# Shaping a minibinder against a DinB superfamily protein

The binder covers a mostly helical surface on a DinB superfamily protein from Ohtaekwangia. A stretch near the start of the target chain and another near its end together present a long hydrophobic patch, interrupted by arginines and asparagines.

Target sequence: MKRFLDTWDINNRINLLLLDSFTEEQFRKLLSGHRKADLTKHFVHIYNTRLLWLEQNDPTLANGLEKLNDHGLEKETLKEGLGKTGDAITQLIQKTMREGKVKSFSTPYEFLVFMISHEAQCRNKIVMTSISIMN

Starting binder, 74 residues: MTVEEFKELASKFIDYEKELAKALMEALGMDPNDKELLEKFMGEVLEDFKSYAAEKYPEDAEELIKIFEERVNQ

The two are predicted to dock like this:
Amino acid sequence: MKRFLDTWDINNRINLLLLDSFTEEQFRKLLSGHRKADLTKHFVHIYNTRLLWLEQNDPTLANGLEKLNDHGLEKETLKEGLGKTGDAITQLIQKTMREGKVKSFSTPYEFLVFMISHEAQCRNKIVMTSISIMN
Amino acid sequence: MTVEEFKELASKFIDYEKELAKALMEALGMDPNDKELLEKFMGEVLEDFKSYAAEKYPEDAEELIKIFEERVNQ
Repeated sequence: MKRFLDTWDINNRINLLLLDSFTEEQFRKLLSGHRKADLTKHFVHIYNTRLLWLEQNDPTLANGLEKLNDHGLEKETLKEGLGKTGDAITQLIQKTMREGKVKSFSTPYEFLVFMISHEAQCRNKIVMTSISIMN
Repeated sequence: MTVEEFKELASKFIDYEKELAKALMEALGMDPNDKELLEKFMGEVLEDFKSYAAEKYPEDAEELIKIFEERVNQ
């Protein structure tokens, strides 16, 4: 259990480091709305996907958390949301590991691997989009 | 973005994803030093950086690709 929670923590810290690598001006003032929407869209997808898993497996862990969209989204709002959903998923991981089950997956271990792999894909899209915009 | 700025950014992100991949492999009881498995856990990250280097920095691409591959395998 501790090694899985540590791994999830590393994943979350990488997301926050990536978000912090953009200045407020970069987050608000990007080249085109299309390019900005793509960048922010991938961060929002990470958040909304976490919220989906919380709602499916334990809605009480989603209390006070609402779906985000990329329209007019402030960087601080996204950062707070990623922090809160990261903590909520930590609790969900602990619950699913104790119970030995999670909706839509054969094991809690498959669930964790899926979440990390999916978020890594999103991070790669963010990085490649940001490099393309700066070039 | 200069070739040096790109090299630094790509290397940093490769290091982050490698640390994560190794932590996950270890948690699953796999050998975190298994290079072939590590590349699978890193997914498309390495290949995307290599492809970008080839496209945008053609004069430096061979050196950059070598650096990125060595970084994963360290």

The binder's first helix runs along this patch, from target Ile131 at one end to target Phe4 at the other, and its Glu17 forms a salt bridge with target Arg123. The second helix covers target Asn124, Val127, Met128 and Ile131.

All structures and binding outcomes here come from computational prediction, and none is measured. Each round alters the best design so far, and its changes carry forward only if the prediction improves.

## Round 1: Tyr16→Phe and Leu20→His

In the binder's first helix, Tyr16 rests on target Ile14 and Leu17, while Leu20 sits among target Thr7, Ile10, Asn11, Ile14 and Ile116. Relative to the starting design, predicted binding deteriorates sharply.

The variant cannot be placed reliably on the target, so its contacts are unknown. Polar histidine may suit the isoleucine-rich surroundings poorly, but the two changes are not separated.

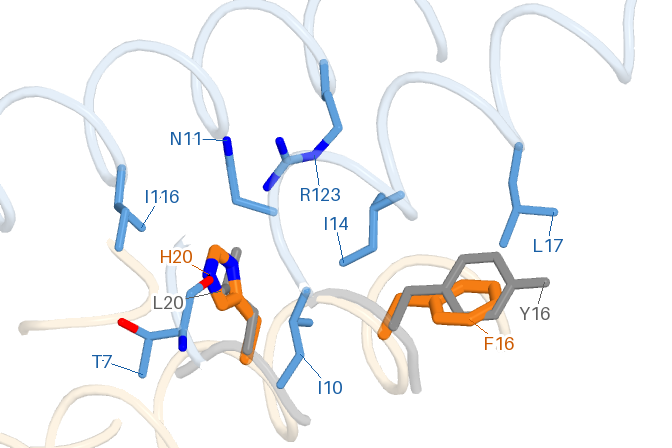
Leu20→His and Tyr16→Phe, with old side chains in gray, new ones in orange, and target residues including Ile10, Ile14, Leu17 and Ile116 in blue. Only one of the repeated predictions is pictured each time, with dashes for its possible hydrogen bonds; the text follows the consensus of the predictions, so the two can differ.

## Round 2: Phe13→His

Binder Phe13, in the first helix, lies against target Arg123 and Val127. If histidine is introduced here, binding is predicted to improve, and the change is kept.

His13 retains the Val127 contact and gives up Arg123. A smaller, more polar ring plausibly suits a spot bordered by target Arg123 and Asn124, although no new contact explains the gain.

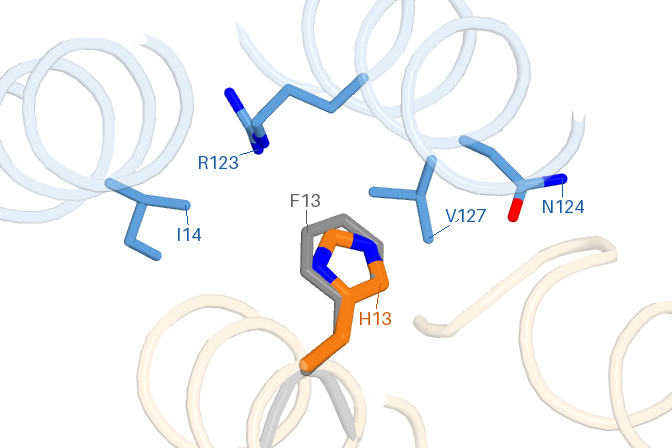
Phe13→His beside target Ile14, Arg123, Asn124 and Val127.

## Round 3: Val45→Gln and Glu59→Asp

Val45, in the binder's second helix, touches target Asn124, while Glu59 in the third helix has no lasting target contact. The computed result is a gain over the best design so far, and both changes carry forward.

Gln45 still meets Asn124, and Asp59 stays out of steady contact. An amide may be a better neighbor for asparagine than valine is, but neither change can be credited alone.

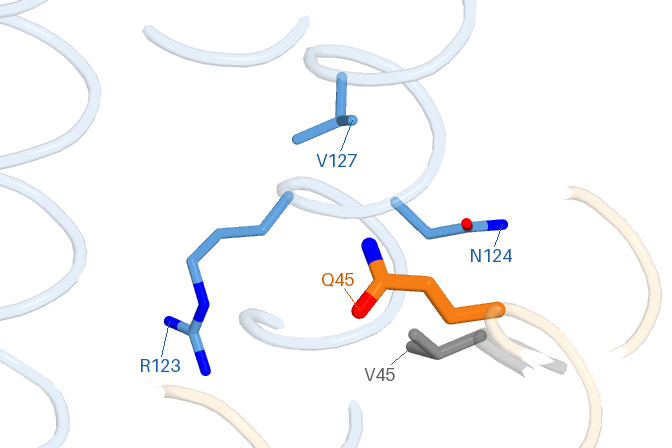
Val45→Gln with target Arg123, Asn124 and Val127.

## Round 4: Tyr16→Leu and Leu28→Ala

Binder Tyr16 covers target Ile14 and Leu17, and Leu28, late in the first helix, meets target Phe4 and Val113. This variant shows essentially no change in predicted affinity and is not kept.

Leu16 reaches only Ile14, and Ala28 touches target Tyr109. Binder Leu24 gains target Leu112 and a backbone hydrogen bond to Tyr109, and binder Phe6 gains target Ser130, while binder Leu20 loses target Thr7. These gains and losses may cancel.

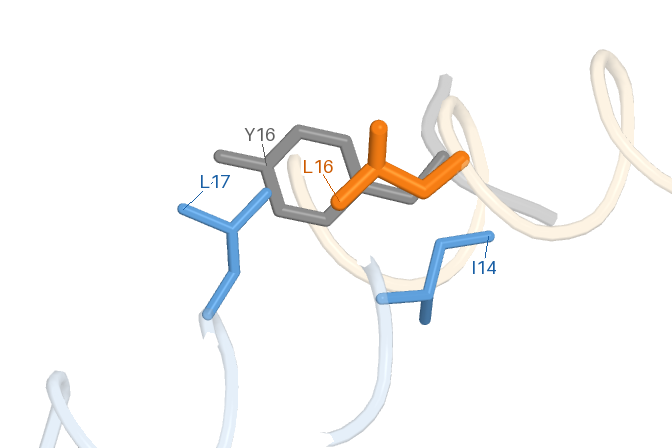
Tyr16→Leu facing target Ile14 and Leu17.

## Round 5: Phe49→Leu and Tyr52→Val

In the binder's second helix, Phe49 contacts target Val127 and Met128. Tyr52 lies against target Met128 and Ile131 and hydrogen-bonds to Asn135. Relative to the best design so far, modelled binding improves, and both changes are kept.

Leu49 retains Met128 and Val52 retains Ile131, but their other contacts disappear. The contacts do not explain the gain, though smaller aliphatic side chains may let the helix settle more comfortably.

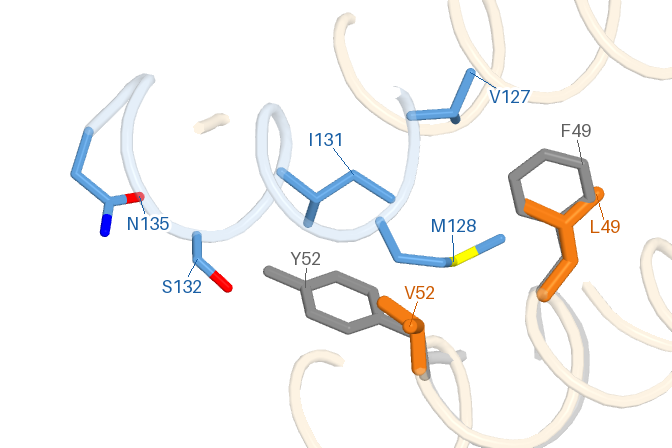
Phe49→Leu and Tyr52→Val near target Val127, Met128, Ile131 and Asn135.

## Round 6: Leu24→Phe

Binder Leu24, in the first helix, now touches target Thr7 and Ile116. If phenylalanine replaces it, binding is expected to weaken, so leucine stays.

Phe24 keeps those partners and adds target Val113, which binder Leu28 loses. The larger ring seems to compete with its neighbor for the same surface.

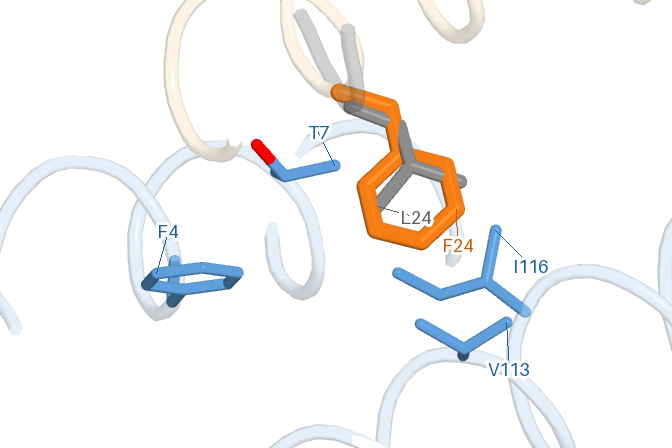
Leu24→Phe among target Phe4, Thr7, Val113 and Ile116.

## Round 7: Leu20→Tyr and Glu44→Asn

Binder Leu20 nestles among target Ile10, Ile14 and Ile116, beside Thr7 and Asn11. Glu44, in the second helix, only grazes target Gln121 and Asn124. The predicted result is a loss relative to the best design so far.

Tyr20 reaches target Ala120 and hydrogen-bonds to the Ile116 backbone, but leaves Ile10 and Ile14. Asn44 just brushes Asn124, and binder Leu24, Leu28 and Val52 lose hydrophobic contacts. The new hydrogen bond probably cannot repay the disturbed packing.

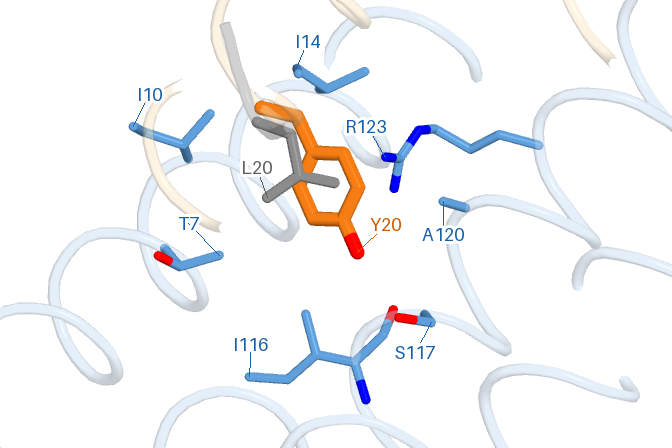
Leu20→Tyr with target Thr7, Ile10, Ile14, Ile116 and Ala120.

## Round 8: Glu26→Lys and Lys56→Gln

Glu26, in the binder's first helix, lies against target Arg3, and Lys56, in the second, against target Ile131. This variant shows a loss in computed affinity.

The binder shifts on the target. Lys26 stays by Arg3, Gln56 meets target Lys36, and binder Met1 picks up target Phe22 and Ile133. Binder Leu9 loses Ile131, and binder Glu19 loses target Ile10 and a salt bridge to Arg13. Either repulsion near Arg3 or loss of the Lys56 contact could contribute.

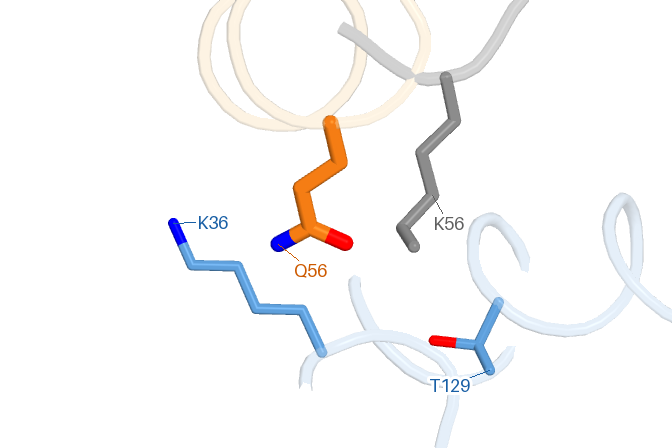
Lys56→Gln near target Lys36 and Thr129, with the old binder laid onto the new pose.

## Round 9: Ala23→Leu and Glu44→Thr

Binder Ala23, in the first helix, sits against target Thr7 and makes a backbone hydrogen bond to it. Binder Glu44 skims target Gln121 and Asn124. Relative to the best design so far, predicted binding deteriorates greatly.

Leu23 touches target Ile10 in place of Thr7, and binder Glu19 loses both Ile10 and its salt bridge. Thr44 hardly reaches Asn124. Extra bulk at position 23 may prevent a close approach, though the other change could contribute.

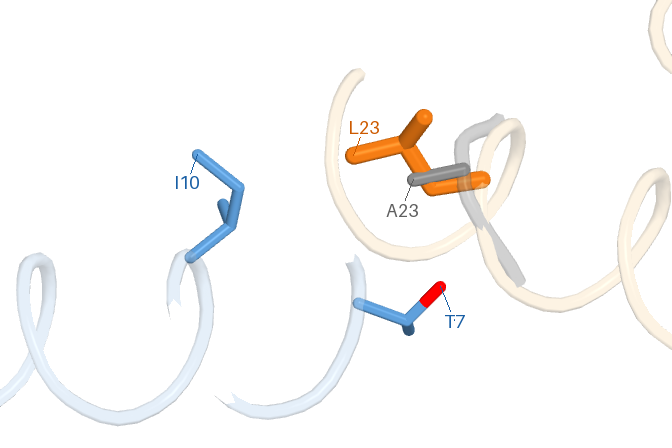
Ala23→Leu beside target Thr7 and Ile10.

## Round 10: Asp48→Trp

Binder Asp48, in the second helix, hydrogen-bonds to target Asn124 and touches Met128. If tryptophan is introduced, binding is predicted to weaken severely.

Trp48 contacts both residues but lacks the hydrogen bond, and binder Leu49 loses Met128. A new hydrogen bond from binder Glu44 to target Gln121 does not compensate. The site appears to favor a small hydrogen-bond acceptor that leaves room for Leu49.

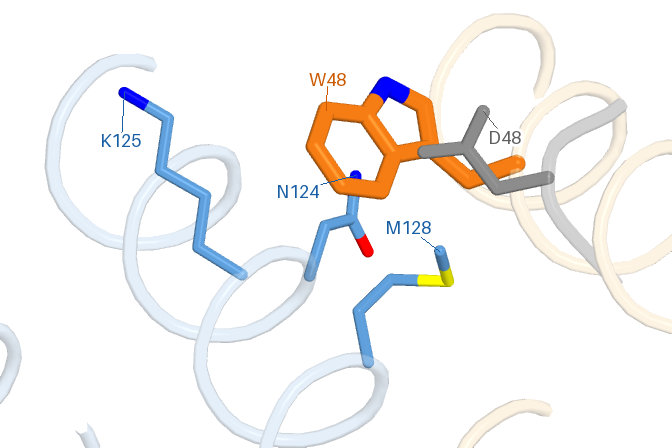
Asp48→Trp against target Asn124, Lys125 and Met128.

## Round 11: Tyr16→Ile and Gln45→Val

Binder Tyr16 contacts target Ile14 and Leu17, and binder Gln45 contacts target Asn124. When binding is modelled, the result is a loss against the best design so far.

Ile16 keeps only Ile14, and Val45 scarcely meets Asn124. Binder Glu19 loses target Ile10 and Arg13, and binder Leu20 loses target Thr7. This agrees with a preference for glutamine at 45, but β-branched isoleucine may also unsettle the first helix.

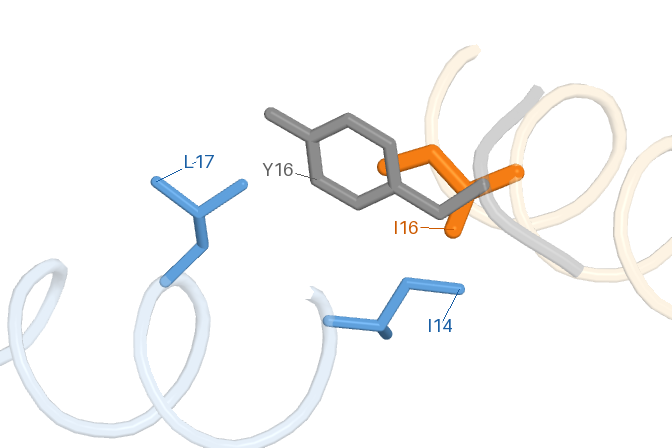
Tyr16→Ile facing target Ile14 and Leu17.

## Round 12: Tyr16→Leu and Glu26→Lys

Binder Tyr16 rests on target Ile14 and Leu17, and binder Glu26 on target Arg3. The variant shows about the same predicted affinity and is set aside.

Leu16 holds Ile14, Lys26 makes a backbone hydrogen bond to Arg3, and binder Val52 loses target Ile131. Reversing the charge at 26 is tolerated here, which points toward Lys56→Gln as the likelier problem in round 8.

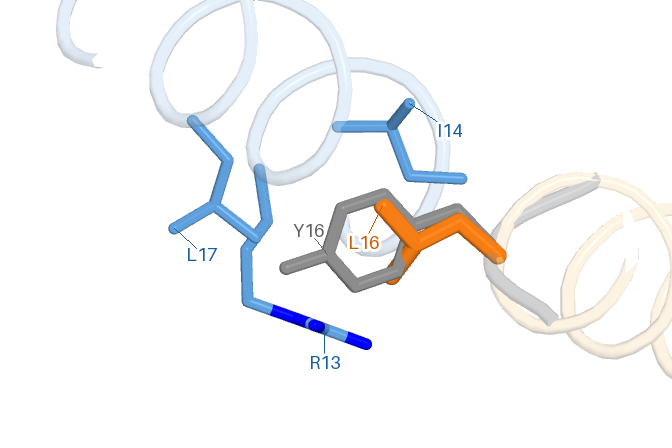
Tyr16→Leu with target Arg13, Ile14 and Leu17.

## Round 13: His13→Asn and Asp48→Val

In the best design so far, binder His13 and Asp48 both hydrogen-bond to target Asn124, and they touch target Val127 and Met128 respectively. With both replaced, computed binding deteriorates steeply.

No trustworthy bound arrangement emerges, so new contacts cannot be read. Valine's side chain cannot hydrogen-bond and asparagine is shorter than histidine, so Asn124 may be left without partners.

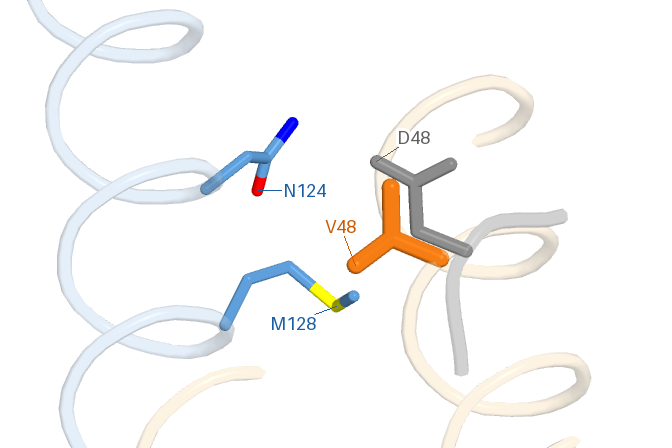
Asp48→Val near target Asn124 and Met128.

## Round 14: Leu49→Asn

Binder Leu49 leans on target Met128. If asparagine takes its place, binding is expected to weaken greatly.

Asn49 makes only glancing contact with Met128, and binder His13 touches target Asn124 without its hydrogen bond. New contacts from binder Met1 and Leu9 to target Ile131 and Val127 do not rescue the design. Methionine probably needs a hydrophobic partner here, as both leucine and the original phenylalanine provide.

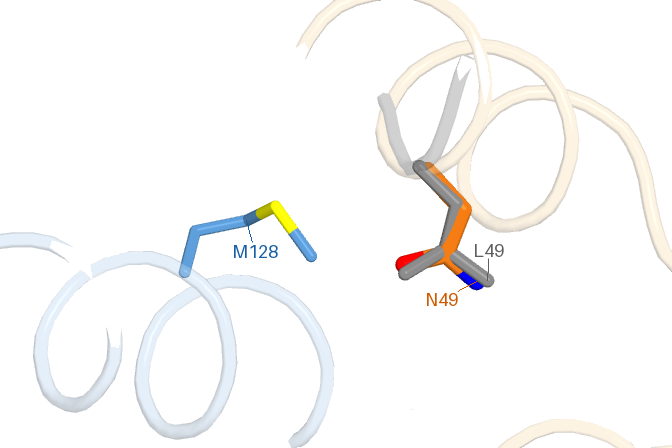
Leu49→Asn beside target Met128.

## Round 15: Phe6→Tyr and Ala23→Gly

Binder Phe6, early in the first helix, touches target Ile131, and binder Ala23 fits against target Thr7. The predicted result is a large loss relative to the best design so far.

Tyr6 keeps Ile131, adds target Val127 and Met134, and hydrogen-bonds to the Val127 backbone. Gly23 retains only the backbone hydrogen bond to Thr7. Binder Leu9 loses Ile131, and binder Glu19 its salt bridge. Glycine removes a methyl group and tends to destabilize helices, while tyrosine may crowd Leu9, so either could be responsible.

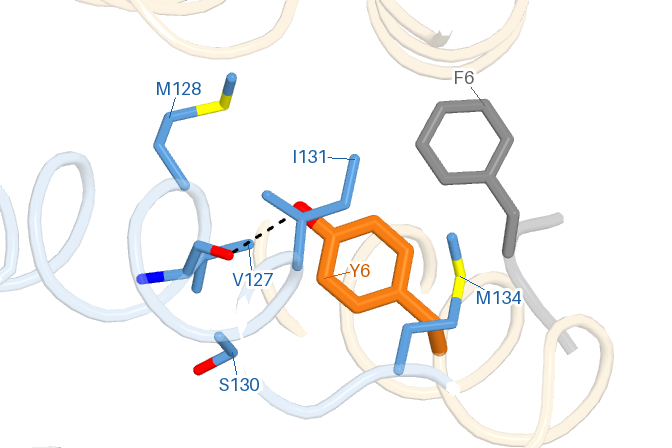
Phe6→Tyr among target Val127, Ser130, Ile131 and Met134.

## Round 16: Glu19→Ile

Binder Glu19, in the first helix, touches target Ile10 and forms a salt bridge with Arg13. The variant shows no appreciable change in modelled affinity, and glutamate stays.

Ile19 only brushes Ile10, and the salt bridge is gone. That bridge therefore seems dispensable, and its loss in earlier rounds may be more a symptom than a cause.

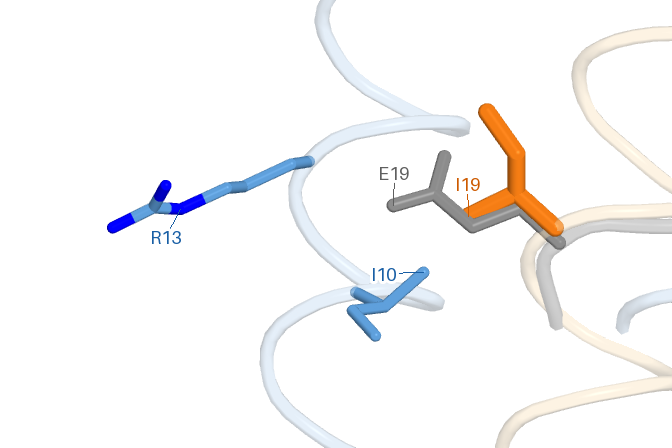
Glu19→Ile with target Ile10 and Arg13.

## Round 17: Tyr16→Leu

Binder Tyr16, which spans target Ile14 and Leu17, now changes alone. Relative to the best design so far, predicted binding is essentially unchanged, and tyrosine remains.

Leu16 again touches only Ile14, which suggests that reaching Leu17 adds little. By comparison, the accompanying changes in rounds 4 and 12 also look roughly neutral.

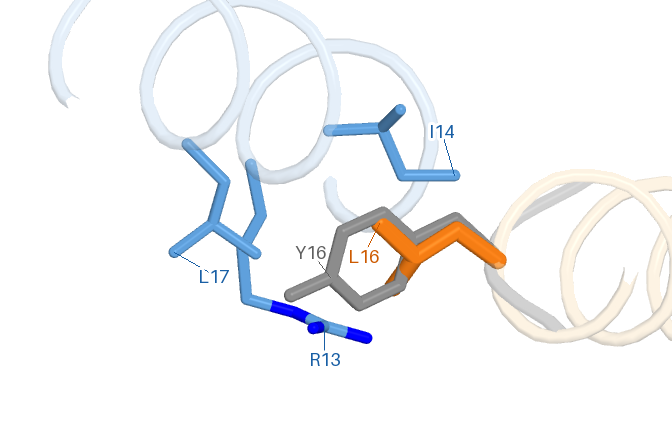
Tyr16→Leu beside target Arg13, Ile14 and Leu17.

## Round 18: Leu9→Lys

Binder Leu9, in the first helix, contacts target Ile131. If lysine is introduced, binding is predicted to stay about the same, so the change is not kept.

Lys9 still lies against Ile131, although binder Val52 loses that contact. The long hydrocarbon portion of lysine can probably stand in for leucine.

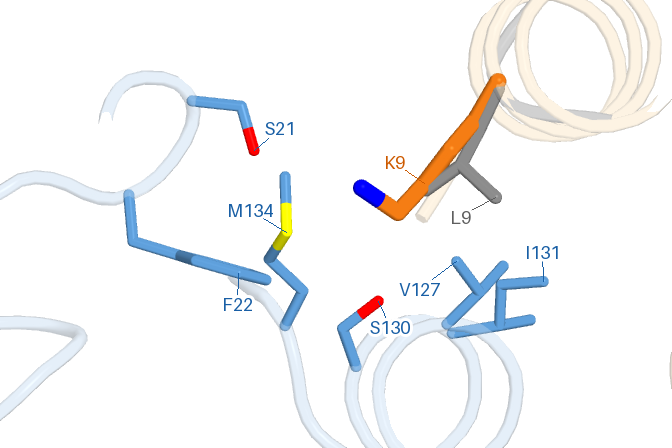
Leu9→Lys near target Phe22, Val127, Ile131 and Met134.

## Round 19: Leu9→Met and Glu26→Ala

Binder Leu9 touches target Ile131, and binder Glu26 touches target Arg3. The computed result is a loss relative to the best design so far.

The binder moves, with Met9 meeting target Phe22 and Ala26 making a backbone hydrogen bond to Arg3. Its N-terminal residues gain target Ile133 and Met134, but its His13 loses the hydrogen bond to target Asn124, and its Glu19 loses target Ile10 and Arg13. The shift may trade central contacts for less useful peripheral ones, though which change drives it is unresolved.

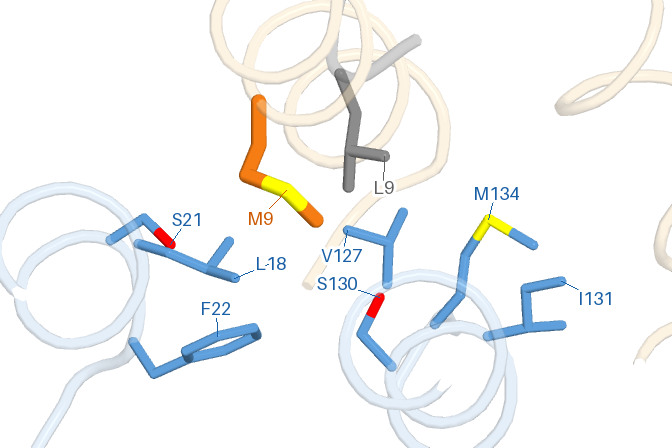
Leu9→Met near target Phe22, Val127, Ile131 and Met134.

## What this target wants from a binder

The best design overall comes from round 5 and carries Phe13→His, Val45→Gln, Phe49→Leu, Tyr52→Val and Glu59→Asp. It is predicted to bind far better than the start, with a confidently modelled interface.

Final binder: MTVEEFKELASKHIDYEKELAKALMEALGMDPNDKELLEKFMGEQLEDLKSVAAEKYPDDAEELIKIFEERVNQ

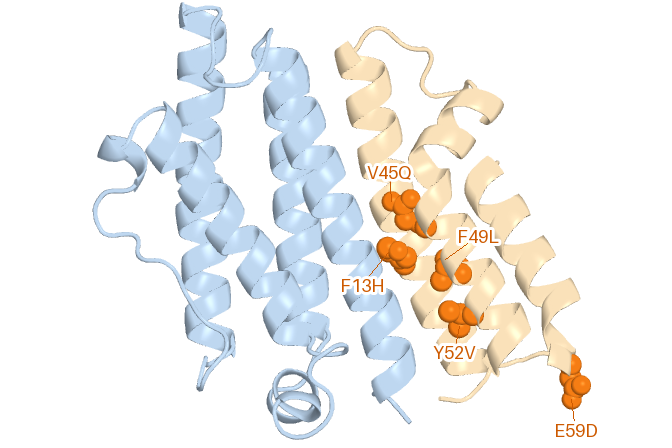
The whole final complex, with the target in pale blue, the binder in pale orange, and side chains that differ from the start as orange spheres.

The predictions favor closely fitting aliphatic side chains along the binder's first helix: Leu20 among the target's isoleucines, Ala23 against target Thr7, and Leu24 beside target Ile116. In the second helix they favor Leu49 on target Met128 together with Val52 on target Ile131, which binder Phe6, Leu9 and Lys56 also surround. Around target Asn124 they favor polar partners, with binder His13 and Asp48 supplying hydrogen bonds and Gln45 alongside. The salt bridge from binder Glu17 to target Arg123 persists, but its value is untested.

Some binder positions are more forgiving in the predictions, accepting lysine at 9, leucine at 16 or isoleucine at 19. The clearest things to avoid are bulky rings at 24 and 48 and a polar side chain such as asparagine at 49. Paired changes also argue, less directly, against replacing Leu20, Ala23 or Lys56. On this surface, predicted binding benefits more from matching size and polarity than from adding contacts.